Researcher: The target is protein-arginine-phosphatase from Clostridiales Family XVII. Incertae Sedis.

Target sequence: MTTAIGRILFVCSGNTCRSPMAQALWAVKGTGVAAESAGVHAWPGQPATREAVQAVRAYGASLEAHRSRGLDQVTADPDLVLTMTAGQARAVAAARPEWAGRVHPLTAYVGETGDIPDPIGQGDAAYRDLARELWRLLDRLAARLAADNHGSRPPPGPFSG

Starting binder: QRRRMYREVIRLMRRLIRKLERAGEEDNREVIRILRRAIRELERGGGPEAFLTDEEIRRLRRALIRYFGEEDEAEYEALMTFLVNHFRRR

Modeller: Every structure and outcome here is a computed prediction, with no binding measurements behind it.

Researcher: What does L12M+R59L+H86N do to the starting binder?

Modeller: No change is predicted, so the start remains the incumbent. Met12 in helix 1 lies against the target's Trp43, Asn86 in helix 4 grazes its Gln46, and Leu59 in helix 3 finds no steady partner. The start has no reliable pose to compare these with.

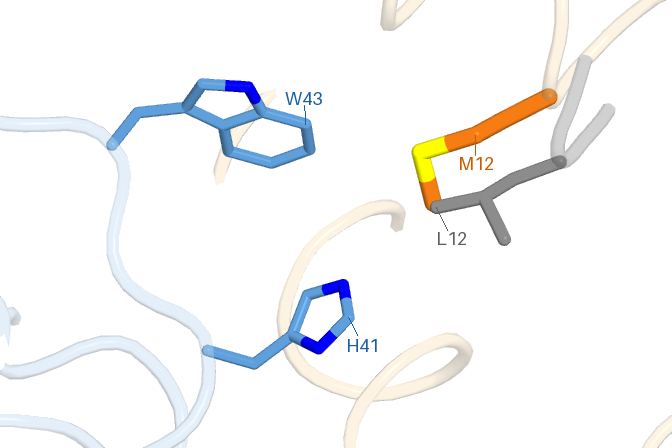
L12M beside target His41 and Trp43, with the old side chain gray, the new one orange and target residues blue. The close-ups each come from a single predicted structure, whose polar contacts are dashed; the text goes by what most predictions agree on, which may be fewer bonds.

Researcher: And A74V, in helix 4?

Modeller: That is a large predicted gain, and it becomes the incumbent. Where the alanine version had no dependable placement, Val74 rests against the target's Val40 and His41. Its branched, nonpolar side chain probably fills enough space there to seat the helix.

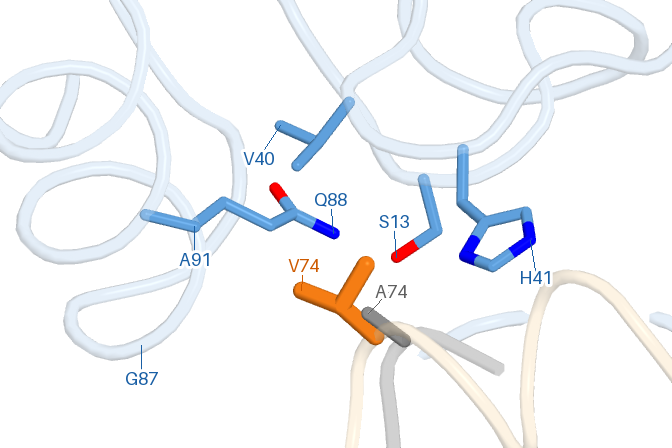
A74V with target Ser13, Val40, His41, Gly87, Gln88 and Ala91.

Researcher: What about R58F, in helix 3?

Modeller: Predicted binding is about the same, and the mutation is left behind. Arginine and phenylalanine both just brush the target's Gly121, so the ring seems to have little to grip. The binder's Arg61 adds packing on target Ile120, without evident benefit.

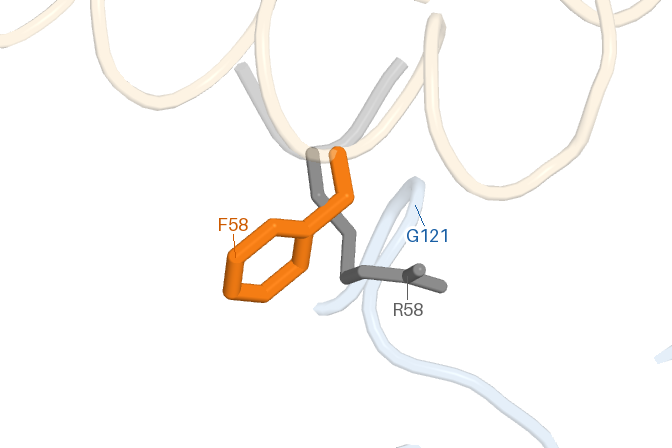
R58F near target Gly121.

Researcher: How does I32V fare, in helix 2?

Modeller: It makes no predicted difference, and the incumbent stays. Neither side chain keeps contact with the target, which may be why removing a methyl group is tolerated.

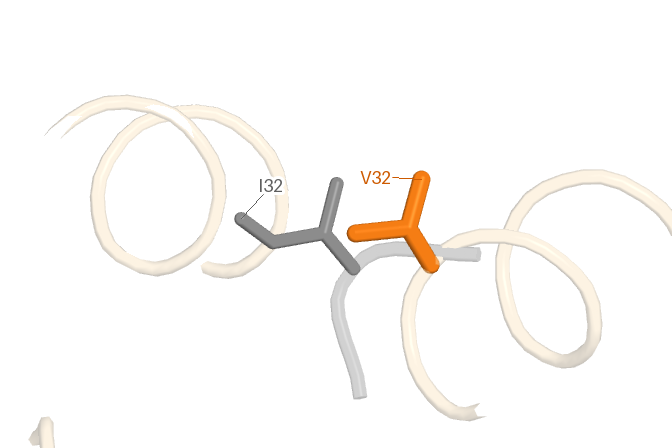
I32V, with no target residue close enough to be drawn.

Researcher: What happens with R61A+E77R+M80V?

Modeller: This is expected to be a far weaker binder, with no trustworthy pose. In the incumbent, Arg61 in helix 3 hydrogen-bonds to the target backbone at Asp118 and Ile120, and Met80 in helix 4 leans on Ile120. The binder's Glu77 forms a salt bridge with target Arg18 and hydrogen bonds with Ser13 and Gln88. Reversing its charge beside Arg18 could be costly, but the step doesn't separate the mutations.

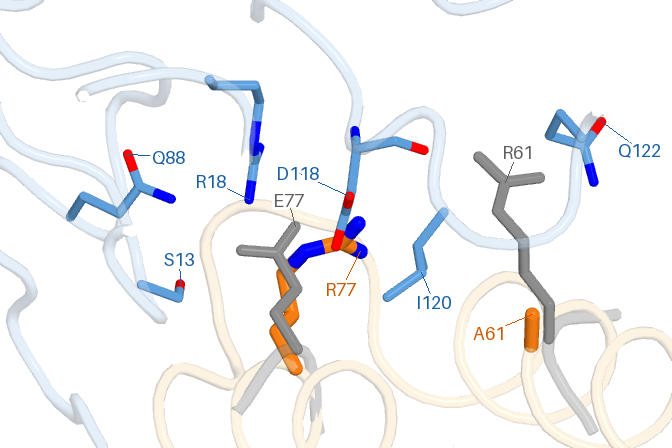
E77R and R61A, laid onto the earlier design's pose, with target Ser13, Arg18, Gln88, Asp118, Ile120 and Gln122.

Researcher: And M5V+R58S+M80K?

Modeller: The prediction is a large loss, and the pose shifts. Lys80 trades packing on target Ile120 for a salt bridge with Asp118, bringing positive charge close to Arg18. Val5 in helix 1 keeps methionine's contact with target Trp43, and Ser58 bonds to the Gly121 backbone. But the binder's Glu8 and Val9 leave Trp43, and Glu77 loses its bond to Ser13. The new polar contacts apparently don't compensate.

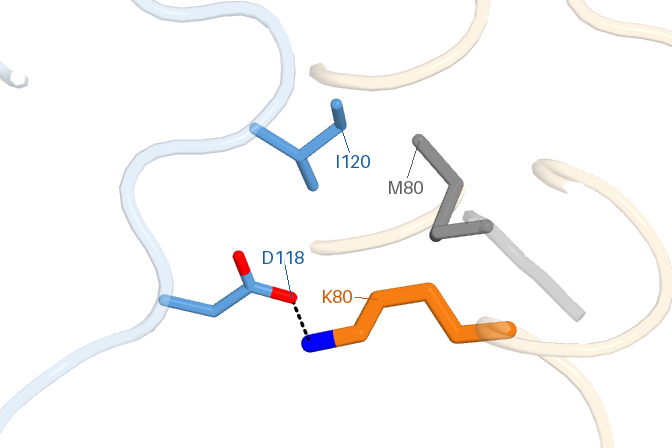
M80K with target Asp118 and Ile120.

Researcher: What does E73G do, in helix 4?

Modeller: It brings a large predicted loss. Glu73 touches and hydrogen-bonds to the target's Thr85, despite the like charge of Asp115 nearby. Glycine has no steady contact and also tends to loosen helices, so either effect may matter. A new backbone bond from Val74 to target Ser13 doesn't rescue it.

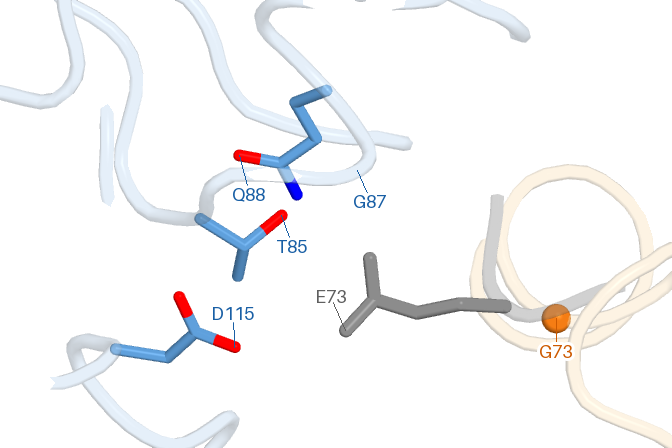
E73G with target Thr85, Gly87, Gln88 and Asp115.

Researcher: And T81S, further along that helix?

Modeller: The serine version is expected to be a stronger binder and takes over as incumbent. Thr81 packs against the target's Thr16, whereas Ser81 hydrogen-bonds to it. Dropping the methyl group may let the hydroxyl find a better angle. The binder's Asn85 also gains packing and a hydrogen bond with target Gln46.

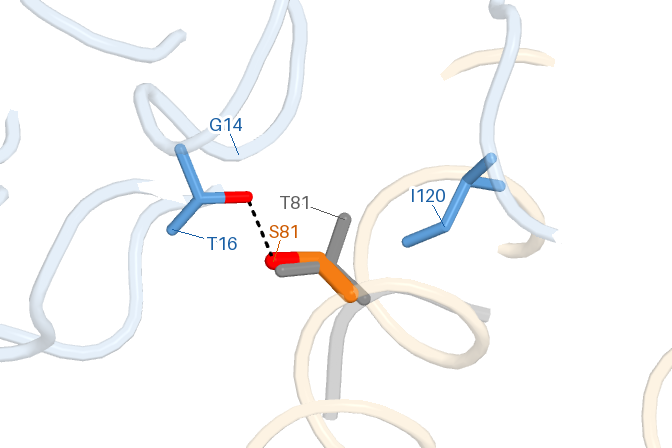
T81S with target Gly14, Thr16 and Ile120.

Researcher: What about A78N, also in helix 4?

Modeller: A far weaker binder is predicted. Ala78 nestles against the target's His41 and Trp43, with a backbone hydrogen bond to the latter. Asn78 still touches Trp43 and bonds to the His41 backbone, but the binder's Glu73 loses target Thr85, and Arg61 its bond to Asp118. The bigger side chain probably disturbs a close fit.

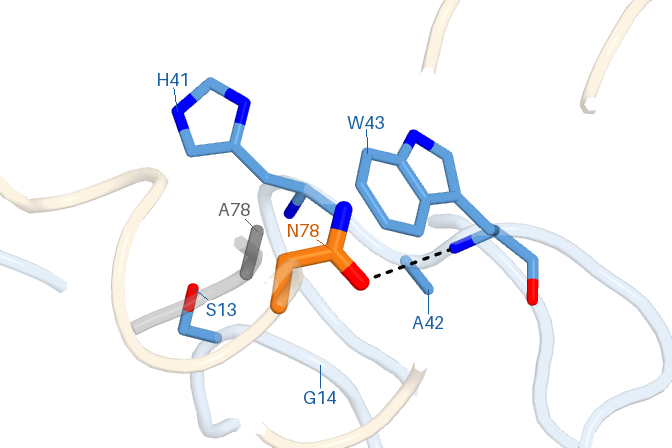
A78N with target Ser13, Gly14, His41, Ala42 and Trp43.

Researcher: How does E75Y+E77L+V84F fare, all in helix 4?

Modeller: It gives a large predicted loss and no reliable pose. Leucine cannot reproduce Glu77's salt bridge or hydrogen bonds. Aromatic rings also replace Glu75, which skims the target's His41, and Val84, which rests on Ile120. Losing the carboxylate is a plausible cause, though crowding could contribute.

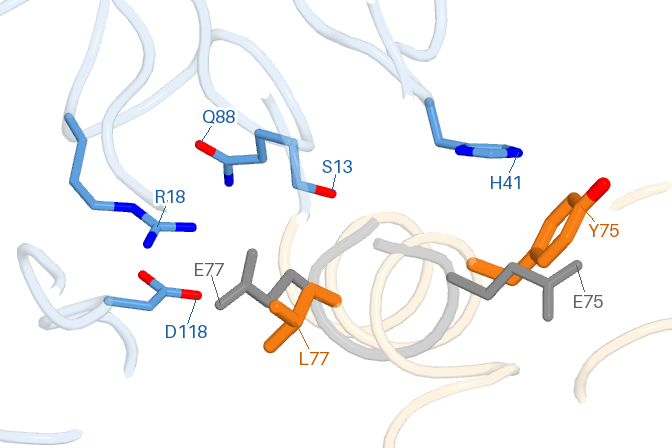
E77L and E75Y with target Ser13, Arg18, His41, Gln88 and Asp118.

Researcher: And R61Q+E73K+V74A?

Modeller: That is expected to be a much weaker binder. Gln61 only grazes the target's Asp118 and Ile120, without arginine's backbone bonds. Lys73 gives up target Thr85 and makes no steady contact, even though its charge should suit Asp115. Ala74 loses valine's packing on target Val40 and Gln88. The results at 73 and 74 fit the earlier single mutations, but their shares here are unknown.

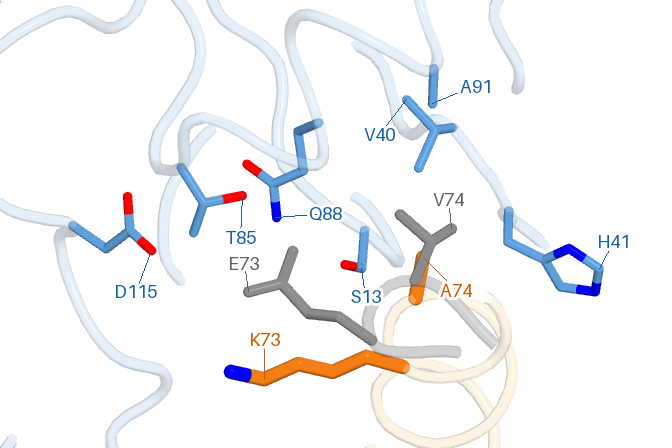
V74A and E73K with target Ser13, Val40, His41, Thr85, Gln88, Ala91 and Asp115.

Researcher: What comes of E70P+A78G+H86N?

Modeller: The prediction is essentially unchanged, so the incumbent holds. Gly78 loses alanine's packing but keeps the backbone bond to target Trp43. Asn86 bonds to target Gln46 as histidine does, and position 70 has no steady contact either way. Set beside A78N, this suggests that position 78 tolerates shrinking better than growing.

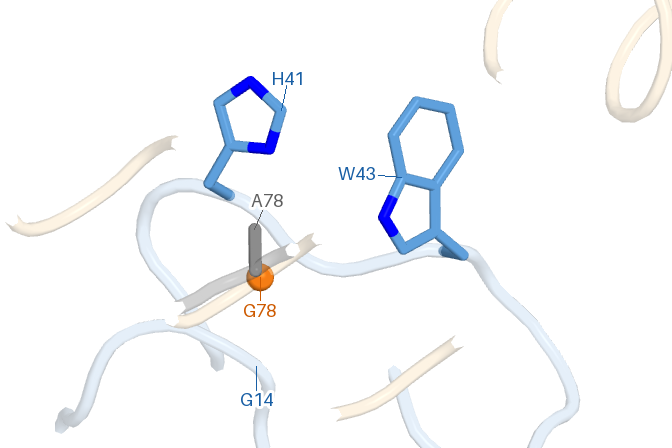
A78G with target Gly14, His41 and Trp43.

Researcher: What about M80W alone?

Modeller: A large loss is predicted. Trp80 still packs on the target's Ile120 and adds a hydrogen bond to its backbone. However, the binder's Ser81 loses its bond to Thr16, and Asn85 comes away from Gln46. The rigid ring may displace helix 4 where flexible methionine fits.

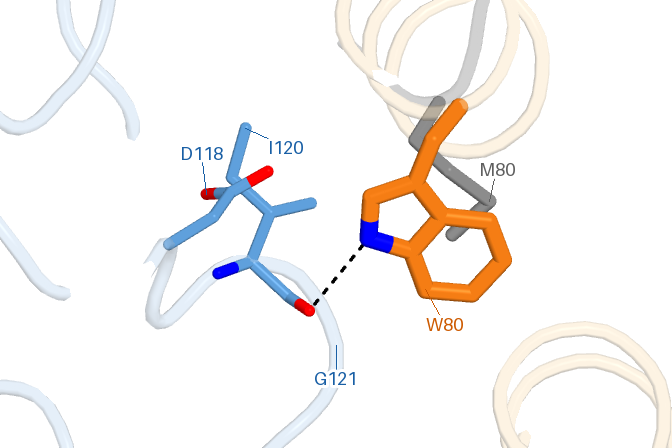
M80W with target Asp118, Ile120 and Gly121.

Researcher: And R61W+M80A+F82Y?

Modeller: The expected result is a weaker binder. Trp61 lies on the target's Asp118 and Ile120 without arginine's hydrogen bonds, and Ala80 scarcely reaches Ile120. Tyr82 in helix 4 keeps phenylalanine's contact with target Trp43 and adds Gln46, which the binder's Asn85 loses. A poorer grip around Ile120 is a reasonable, unproven explanation.

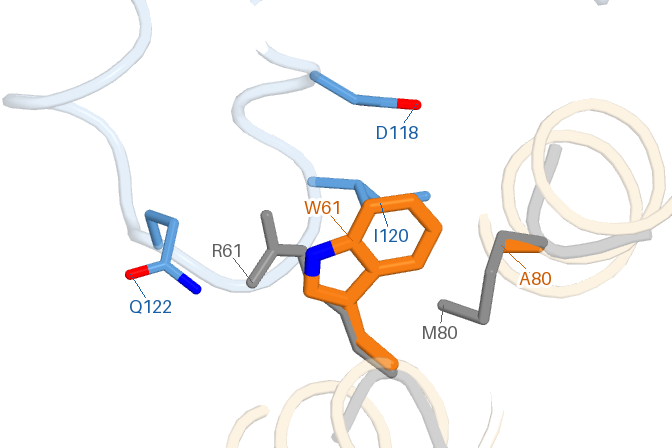
R61W and M80A with target Asp118, Ile120 and Gln122.

Researcher: What does Y6M+V9F+R89P do?

Modeller: It yields a predicted gain and is carried forward. In helix 1, Met6 reaches the target's Trp43, which tyrosine doesn't steadily touch, and Phe9 takes over valine's packing there. In the terminal loop, Pro89 makes a backbone bond to target Arg50, where arginine had no partner. The binder's Arg2 also settles on Trp43 and Pro44, although Glu8's packing and Ala78's bond to Trp43 disappear. Better coverage of that broad ring may help, but no mutation is isolated.

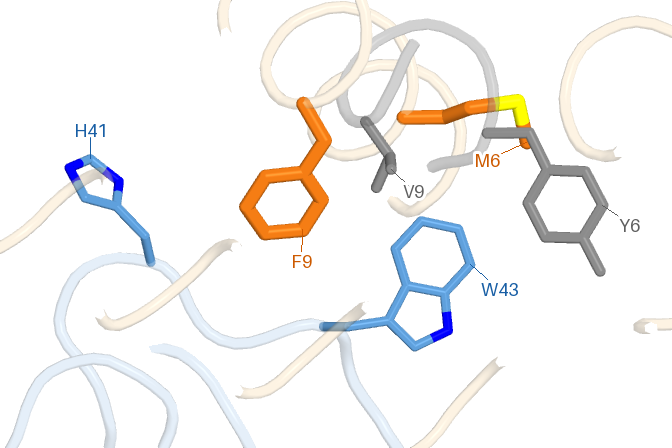
V9F and Y6M with target His41 and Trp43.

Researcher: How about R61S+N85H+R88Q?

Modeller: Here the prediction is a loss. Ser61 gives up arginine's bond to the target's Ile120 backbone and its packing on Gln122. The binder's loop residue Arg88 forms a salt bridge with target Glu51 and lies against Arg50, while glutamine holds neither. His85 adds target Pro47 to the existing Gln46 contact, seemingly too little to offset the missing arginines.

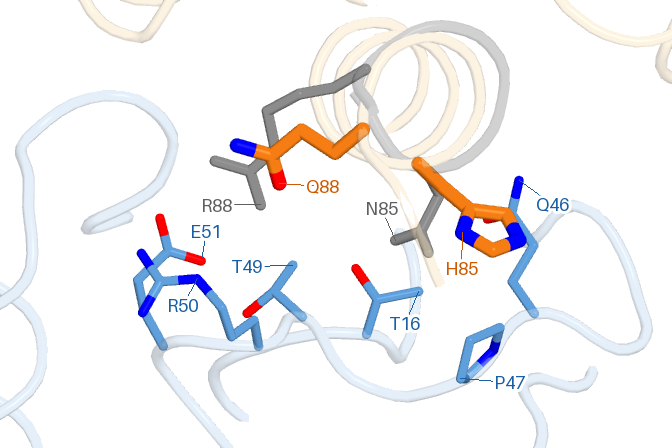
N85H and R88Q with target Thr16, Gln46, Pro47, Thr49, Arg50 and Glu51.

Researcher: And M5L+R62Q+N85A?

Modeller: This is expected to be a stronger binder, and it becomes the incumbent. The mutated sites don't explain why: Leu5 packs on target His41 and Trp43 like methionine, Ala85 touches Gln46 like asparagine, and position 62 in helix 3 stays out of contact. A subtle reseating may be responsible. The binder's Asp54 gains a salt bridge with target Arg50, Arg61 packs on Ile120, and Val74 makes a backbone bond to Ser13, while Phe9 leaves Trp43.

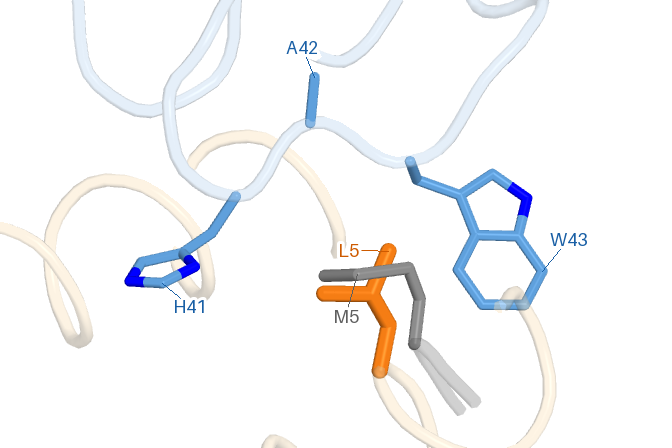
M5L with target His41, Ala42 and Trp43.

Researcher: Which design is best overall?

Modeller: That last incumbent, carrying M5L+Y6M+V9F+R62Q+A74V+T81S+N85A+R89P. It has a confidently modelled interface and is expected to be a far stronger binder than the start.

Final binder: QRRRLMREFIRLMRRLIRKLERAGEEDNREVIRILRRAIRELERGGGPEAFLTDEEIRRLRQALIRYFGEEDEVEYEALMSFLVAHFRPR

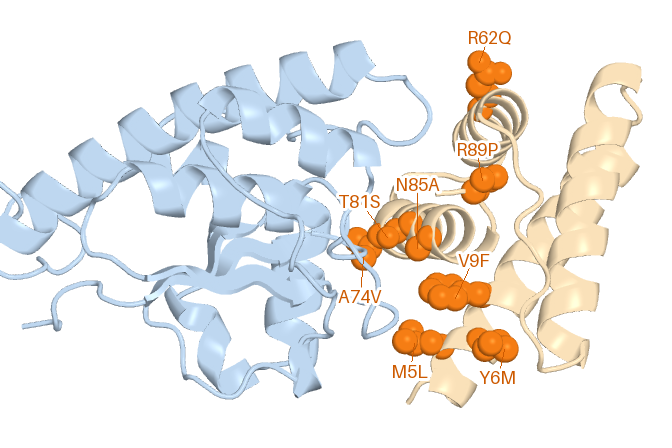
The final complex, with the target pale blue, the binder pale orange and side chains that differ from the start as orange spheres.

Researcher: So what does this target want from a binder?

Modeller: The predictions favor an interface centered on helix 4. Single mutations support valine at 74 against target Val40, serine at 81 bonding to Thr16, a small residue at 78 beside His41, and methionine over tryptophan at 80 against Ile120. They also favor glutamate over glycine at 73, though its Thr85 bond is absent from the final model.

Combined mutations and modelled contacts give less direct support for Glu77 facing target Arg18, Ser13 and Gln88, and for Arg61 reaching the backbone of Asp118 and Ile120. The same goes for nonpolar side chains at 5, 6 and 82 around target Trp43, Val84 on Ile120, and salt bridges from the binder's Asp54 and Arg88 to target Arg50 and Glu51.

The predictions argue against added bulk at 78 or 80, glycine at 73 and, more tentatively, replacing Arg61 or Glu77. A new hydrogen bond is no reason to favor a mutation that unseats established contacts elsewhere.